Q: What is the target, and where does the binder sit on it?

A: The target is an acylphosphatase from Prosthecochloris. An 88-residue minibinder lays its second and third helices against a target helix and the neighbouring loops, a surface with a hydrophobic centre and charged edges.

Q: Here is the target sequence: MEKRVRAEVSGRVQGVGFRMFIFQKAIRLGLVGQVGNLDNGNVAIDVQGSEELVTKLLEAAHSGPPAATVSDITVQPLPLDMAVRDFIITA

And here is the starting binder: SPEEELERVMAEMEETIEKLDAFTAENTEEEYEELHRRVLRTMRRFFRAVDAIEEMSEELEERAEAMRQYYMKKADQWMTNWKEYQRQ

Here is the predicted structure of the unmutated complex.
């Protein structure tokens, strides 16, 4: 079943390779969407794919790369967008 | 072969890092977007090449992991720096 979510990740998550970590995991899982830094210091993930694979990405986001410290992840569902065909990092 | 593709991608990663290091506040948004697309495309090729290799020598595996870590760090820092440049 296809699922799309927006996750906001807080903690020491900017400047530590977190966006590239998420990008790597999303590509390897075959997910589409985007990840970017927010002005409030958090990272936003907008990811779509099978429910199982989206769950795996979110589990990986809790660990993050070695230099990151994740304090919290909030998740909200989004409407599916079947026009999205890629996963990118927004600046 | 997938090993040859991995070597080609790693060479491209080195060239891309040079472009990241040379990037300054004087570059345009169009130049940023072009290099950004290259960064992501090259990383996709890297993962695809690594995934296609059934058994990688210890030497190649170490080189590939070192390049992956360095490239990801440089690209993340570069994107952060560009955002900072635009605030000035």
């Amino acid at each position: 079943m296809e699922k799309r979510v927006r996750a906001e990740v807080s903690g020491r998550v900017q400047g530590v390779g977190f966006r590239m970590f998420i990008f790597q995991k999303a590509i390897r899982l075959g997910l589409v969407g985007q990840v970017g830094n927010l002005d409030n210091g958090n990272v936003a993930i907008d990811v779509q794919g099978s429910e199982e694979l989206v769950t795996k990405l979110l589990e990986a986001a809790h660990s993050g790369p070695p230099a990151a410290t994740v304090s919290d992840i909030t998740v909200q569902p989004l409407p599916l967008d079947m026009a999205v065909r890629d996963f990118i990092i927004t600046a | 072969s997938p090993e040859e593709e991995l070597e080609r991608v790693m060479a491209e990663m080195e060239e891309t890092i040079e472009k990241l290091d040379a990037f300054t506040a004087e570059n345009t948004e169009e130049e940023y977007e072009e290099l950004h697309r290259r960064v992501l495309r090259t990383m996709r090729r890297f993962f695809r090449a690594v995934d296609a290799i059934e058994e990688m020598s210890e030497e190649l595996e170490e080189r590939a992991e070192a390049m992956r870590q360095y490239y990801m760090k440089k690209a993340d820092q570069w994107m952060t720096n560009w955002k900072e440049y635009q605030r000035q």

How should I read the comparisons?

A: Every structure and outcome here is a computed prediction, with no laboratory measurement behind it. Each round edits the best design so far and is judged against it.

Q: Does D to H at position 51 do anything to binding at all?

A: Yes, it is predicted to weaken it. D51, on the binder's second helix, forms a salt bridge with target R28. Histidine lacks the negative charge, which probably explains the loss, though the variant has no reliable pose to inspect. D51 stays.

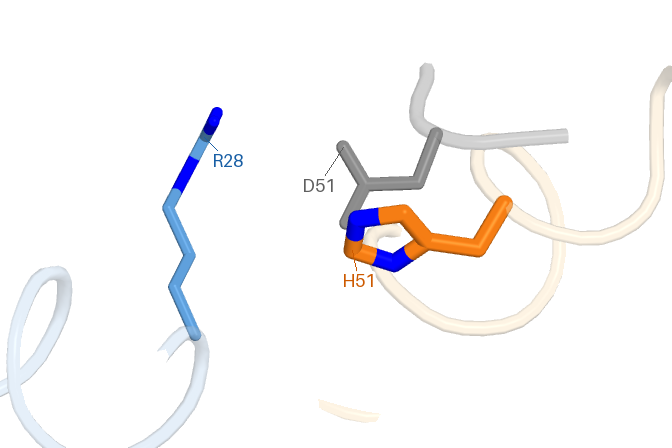
D to H at position 51 is shown near target R28, with the old side chain gray, the new one orange and the target blue. Dashes in these pictures mark polar contacts in a single prediction; the discussion ignores those that don't recur across predictions.

Q: Tighter or looser binding after R to Y at position 44?

A: Neither, really, in the prediction. On the second helix, R44 lies against target F23 and I27, pairs with D86 and hydrogen-bonds to the F87 backbone. Tyrosine keeps only the I27 contact, so the contacts don't explain why it holds level. The edit is not kept.

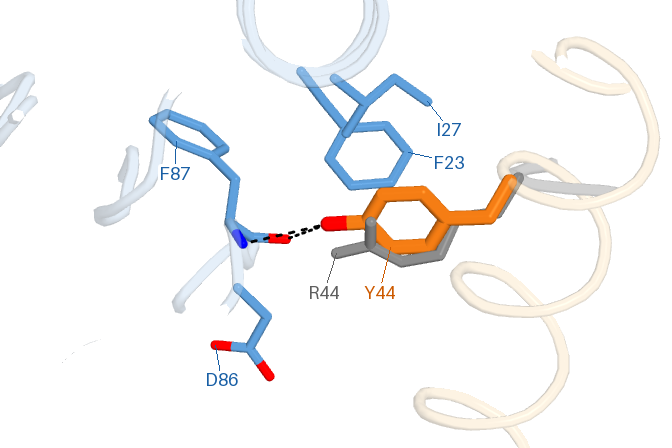
R to Y at position 44 is shown with target F23, I27, D86 and F87.

Q: Would M to D at position 72 be expected to raise or lower binding?

A: Neither; it would likely leave binding unchanged. M72, on the third helix, rests on target M20. With aspartate the binder shifts, and the new residue hydrogen-bonds to the backbone of target V16, G17 and F18 and pairs with R19. Other contacts come and go, with binder H36 losing its hydrogen bond to target I89, so gains and losses may cancel. M72 stays.

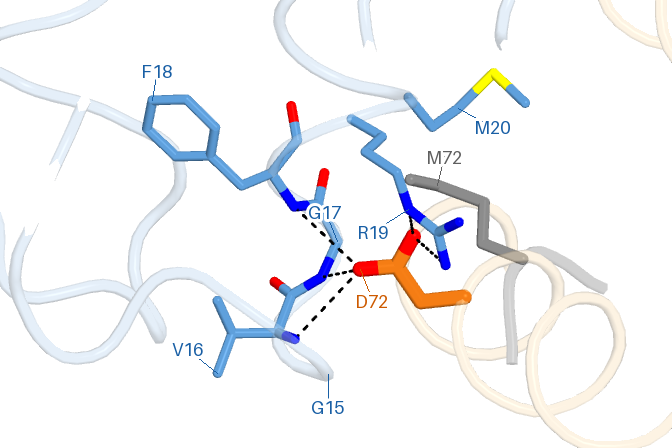
M to D at position 72 is shown with target G15 through M20, the old binder laid onto the new pose.

Q: Is it true that M to E at position 79 binds more poorly than the best design so far, or not?

A: It is true, according to the prediction. M79, on the third helix, nestles against target R19 and I89. The variant cannot be placed with confidence, but a charge plausibly suits this spot less well than a flexible, nonpolar chain, even with an arginine nearby. The edit is dropped.

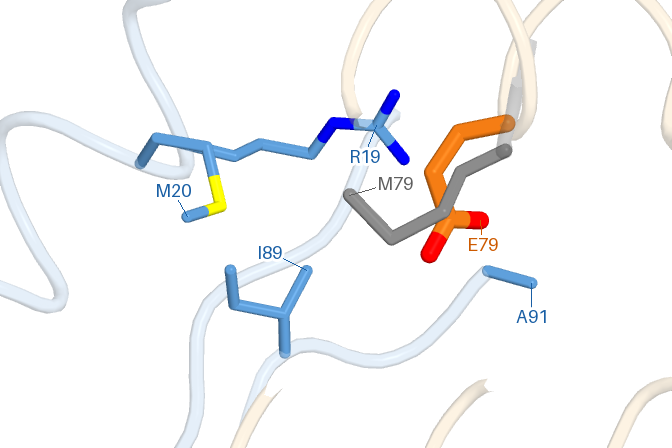
M to E at position 79 is shown with target R19, M20, I89 and A91, the variant laid onto the earlier pose.

Q: True or false: Y to Q at position 32, with L to E at position 40, would boost affinity.

A: False; predicted affinity goes down. Both sit on the second helix, where Y32 only grazes target A91 and L40 fits against target F23, I88 and I89. No dependable pose emerges. A charge in that hydrophobic patch is the likelier cause, but the pair doesn't separate the effects. Neither edit is kept.

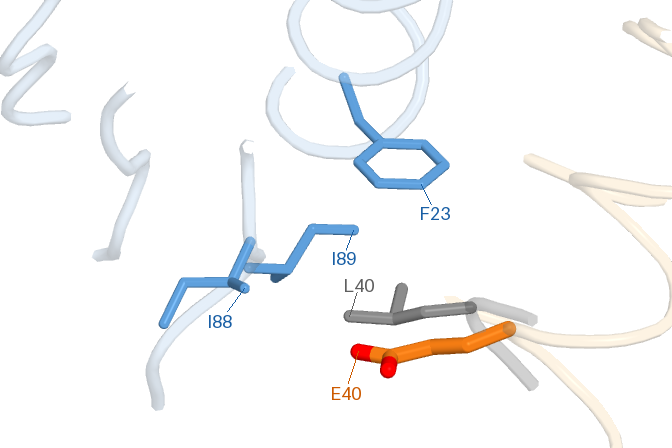
L to E at position 40 is shown with target F23, I88 and I89.

Q: Does R to F at position 44 change binding?

A: Yes, it weakens modelled binding and leaves the pose uncertain. Phenylalanine cannot reproduce arginine's polar contacts with target D86 and F87. Yet tyrosine loses those too and is tolerated, so a polar tip may matter in some way the contacts don't reveal. R44 stays.

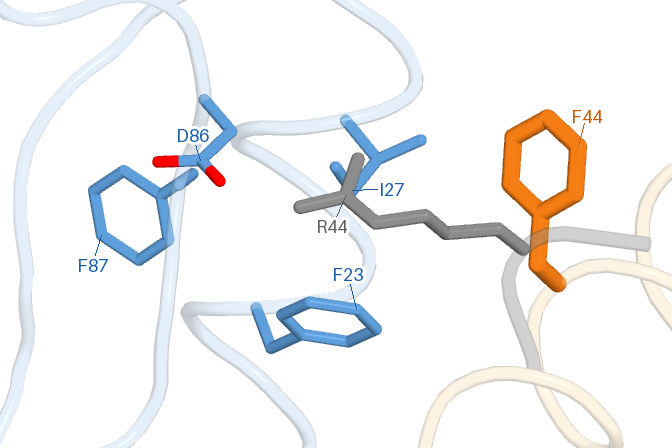
R to F at position 44 is shown with target F23, I27, D86 and F87.

Q: Tighter or looser after F to Y at position 47 and D to V at position 76?

A: Looser, by the prediction. F47, on the second helix, leans on target Q24 and I27. D76, on the third, hydrogen-bonds to the target G17 backbone and forms a salt bridge with R19. Valine's side chain can do neither, while tyrosine adds a hydroxyl that needs room. With no trustworthy pose and both edits together, the blame is unsettled. Both are dropped.

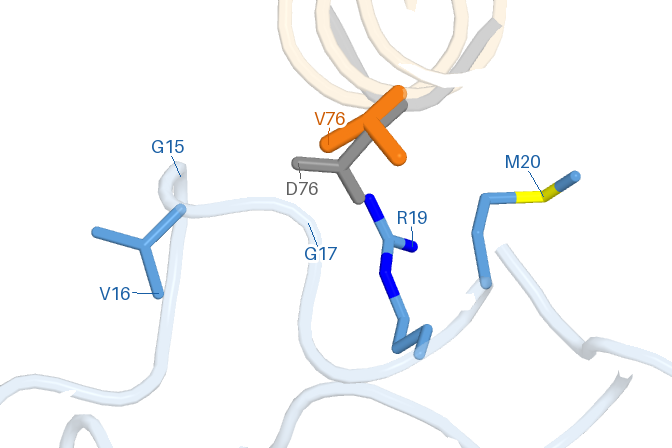
D to V at position 76 is shown with target G15, V16, G17, R19 and M20, the variant laid onto the earlier pose.

Q: Would H to F at position 36, with R to E at position 68, raise or lower binding?

A: Neither; expected binding is about the same. On the second helix, position 36 trades a hydrogen bond to the target I89 backbone for packing against that residue. On the third, position 68 loses its hydrogen bond to target Q24. New packing elsewhere, including binder L40 on target M20, may compensate. Neither edit carries forward.

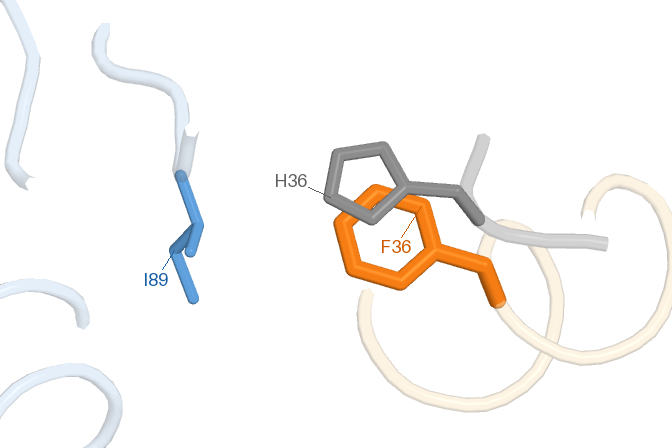
H to F at position 36 is shown with target I89.

Q: Would a colleague be right to expect poorer binding from Y to L at position 32 with H to Y at position 36?

A: No, predicted binding is comparable. Leucine gives up only a marginal touch on target A91. Tyrosine at 36 preserves the hydrogen bond to the target I89 backbone and also rests against that residue. The interface seems little changed, and neither edit is kept.

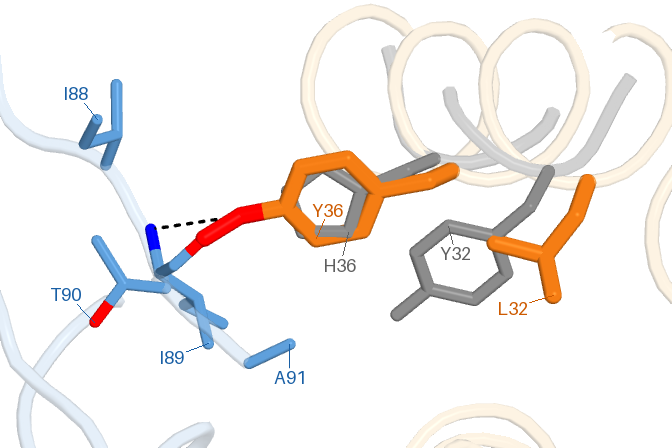
H to Y at position 36 and Y to L at position 32 are shown with target I88 through A91.

Q: True or false: R to N at position 44 would increase affinity.

A: False; computed affinity falls, and no clear pose results. Asparagine is polar but probably too short to lie along target F23 and I27 or reach D86. Taken together, the variants suggest that this position needs both length and a polar end, as arginine and tyrosine have. R44 stays.

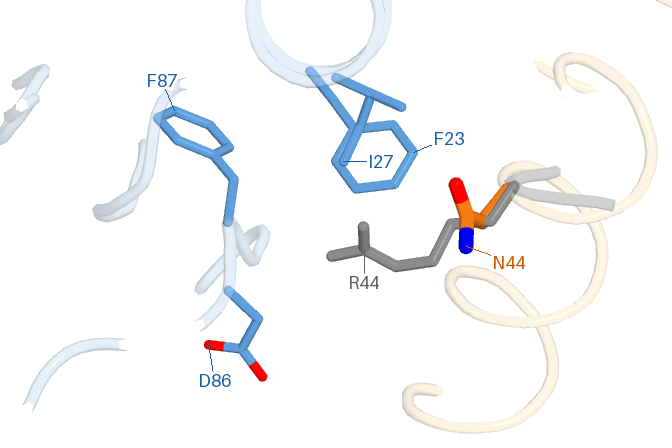
R to N at position 44 is shown with target F23, I27, D86 and F87.

Q: Does M to G at position 79 have any effect on binding?

A: Yes, it is expected to weaken it. Glycine has no side chain to fill the space against target R19 and I89, and it also tends to destabilize helices. Either could matter, as the variant's placement is unreliable. M79 stays.

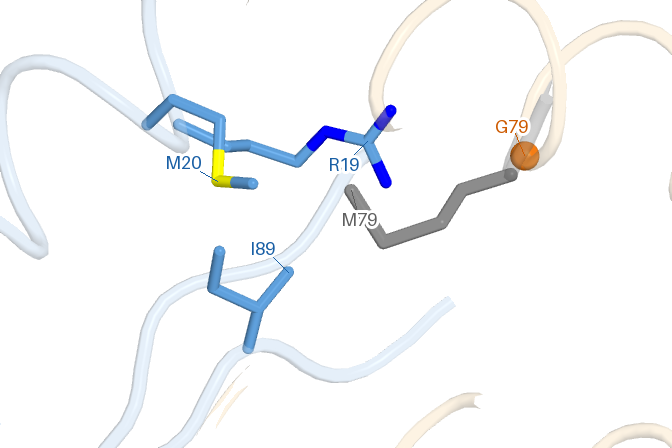
M to G at position 79 is shown with target R19, M20 and I89.

Q: Tighter or looser after K to L at position 73?

A: Far tighter, in the prediction. K73, on the third helix, has no consistent target contact, whereas leucine settles against target V16, probably shielding that hydrophobic loop residue from water. Binder D76 gains a hydrogen bond to the target G15 backbone, and binder H36 and V39 pack against target I89 and M20, respectively. Binder L40 loses target I88, and binder R68 its hydrogen bond to target Q24. This becomes the best design so far.

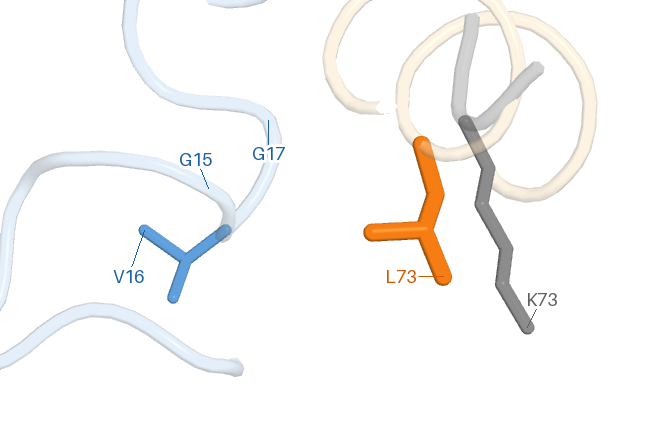
K to L at position 73 is shown with target G15, V16 and G17.

Q: Would F to W at position 47, with M to R at position 79, raise or lower binding?

A: Lower it sharply, the prediction says. Binder F47 now touches target Q24 and R28, and binder M79 touches target R19, M20 and I89. Tryptophan may be too bulky, and arginine would put a positive charge beside target R19. The pose is unresolved and neither edit is isolated. Both are dropped.

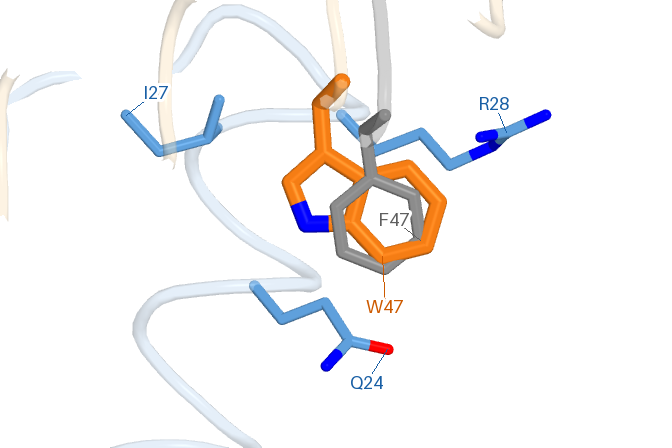
F to W at position 47 is shown with target Q24, I27 and R28.

Q: Would a colleague be right to expect poorer binding from L to F at position 40?

A: Yes, modelled binding is much poorer. Phenylalanine keeps leucine's contacts with target F23 and I89 and adds M20. However, binder H36 and V39 lose their packing on target I89 and M20, which suggests that the ring crowds out its neighbours. L40 stays.

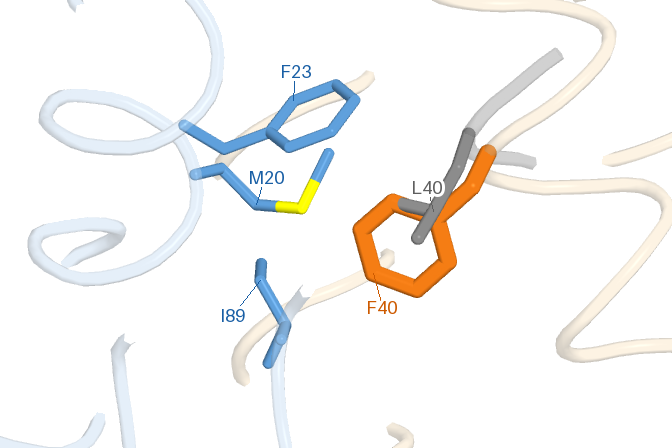
L to F at position 40 is shown with target M20, F23 and I89.

Q: True or false: K to E at position 83 would boost affinity.

A: True, predicted affinity rises greatly. K83, on the third helix, forms a salt bridge with target D39, and glutamate switches partners to target R19. Binder D76 also gains packing on target G15 and a hydrogen bond to the F18 backbone. Another acid at target R19 may help seat the helix against this loop. The edit joins L73 in the best design so far.

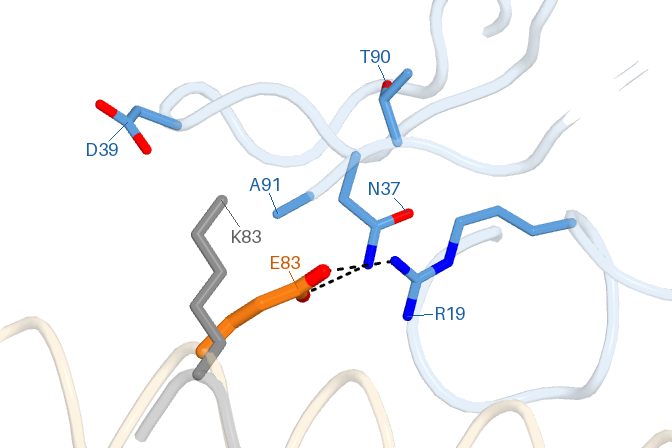
K to E at position 83 is shown with target R19, N37, D39, T90 and A91.

Q: Does Q to T at position 77 do anything to binding?

A: Yes, it is predicted to weaken it greatly. At this third-helix position, both residues merely brush target G15, but neighbouring binder D76 loses its packing on target G15 and its hydrogen bond to F18. Threonine branches close to the backbone and suits helices less well, so it may disturb how D76 sits. Q77 stays.

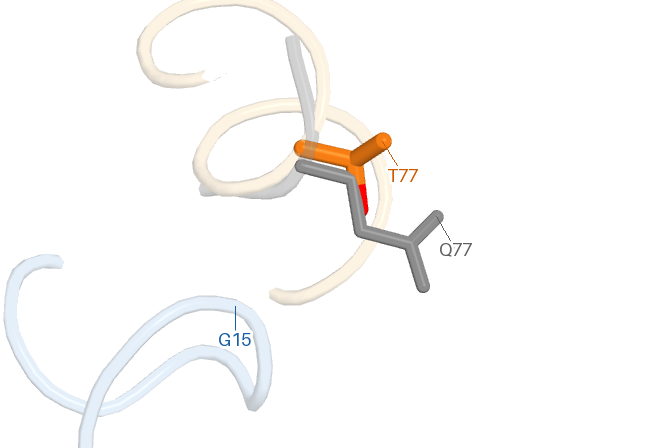
Q to T at position 77 is shown with target G15.

Q: Tighter or looser after R to N at position 68 and T to Y at position 80?

A: Tighter, as computed. Both are on the third helix. R68 hardly touches target Q24 at this stage, while asparagine hydrogen-bonds to it. Position 80 gives up a hydrogen bond to target R19 and lays a ring against target Q14 and G15, where glycine's exposed backbone may suit a flat side chain. Neither edit can take the credit alone, and both carry forward.

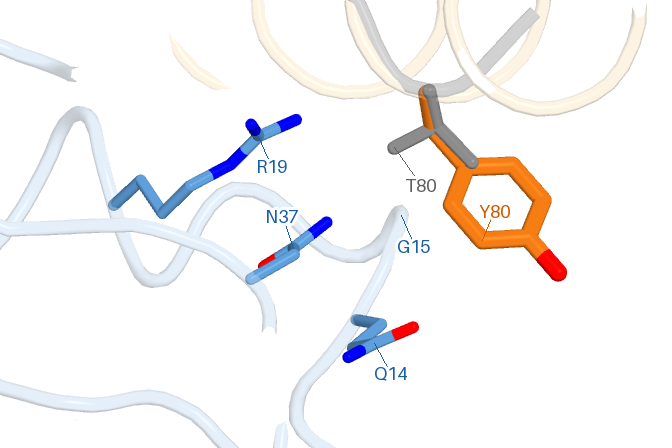
T to Y at position 80 is shown with target Q14, G15, R19 and N37.

Q: Which design comes out best overall?

A: The one with N68, L73, Y80 and E83, which is predicted to bind far better than the start and has a confidently modelled interface. Its sequence is: SPEEELERVMAEMEETIEKLDAFTAENTEEEYEELHRRVLRTMRRFFRAVDAIEEMSEELEERAEAMNQYYMLKADQWMYNWEEYQRQ

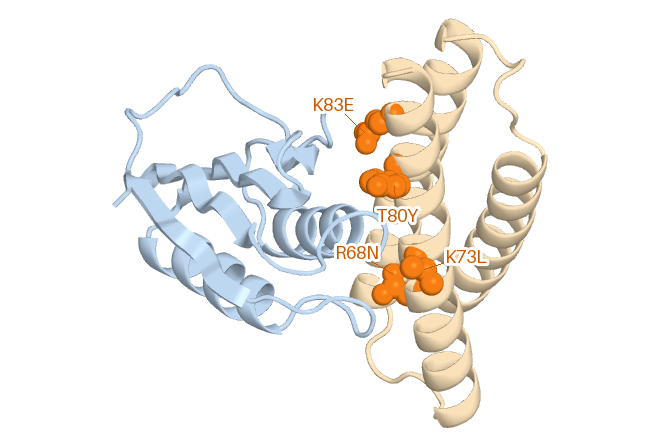
The whole final complex is shown with the target pale blue, the binder pale orange and the side chains that differ from the start as orange spheres.

Q: What does this target want from a binder?

A: The predictions favor a fitted hydrophobic centre, with binder L40, M43 and M79 covering target M20, F23 and I89, and a leucine at 73 against target V16. They favor acids at binder positions 76 and 83 around target R19, with D76 also bonding to the target backbone from G15 to F18. At the edges, they favor an acid at 51 for target R28, a long side chain with a polar tip at 44, and binder N68 and Y80 as a pair.

They disfavor glutamate or glycine at 79, phenylalanine at 40, phenylalanine or asparagine at 44, and histidine at 51. A charge at 40, valine at 76, arginine at 79 and larger rings at 47 are suspect, though each appears only alongside another edit. They also disfavor threonine at 77, where a residue that scarcely meets the target seems to support a neighbour that does.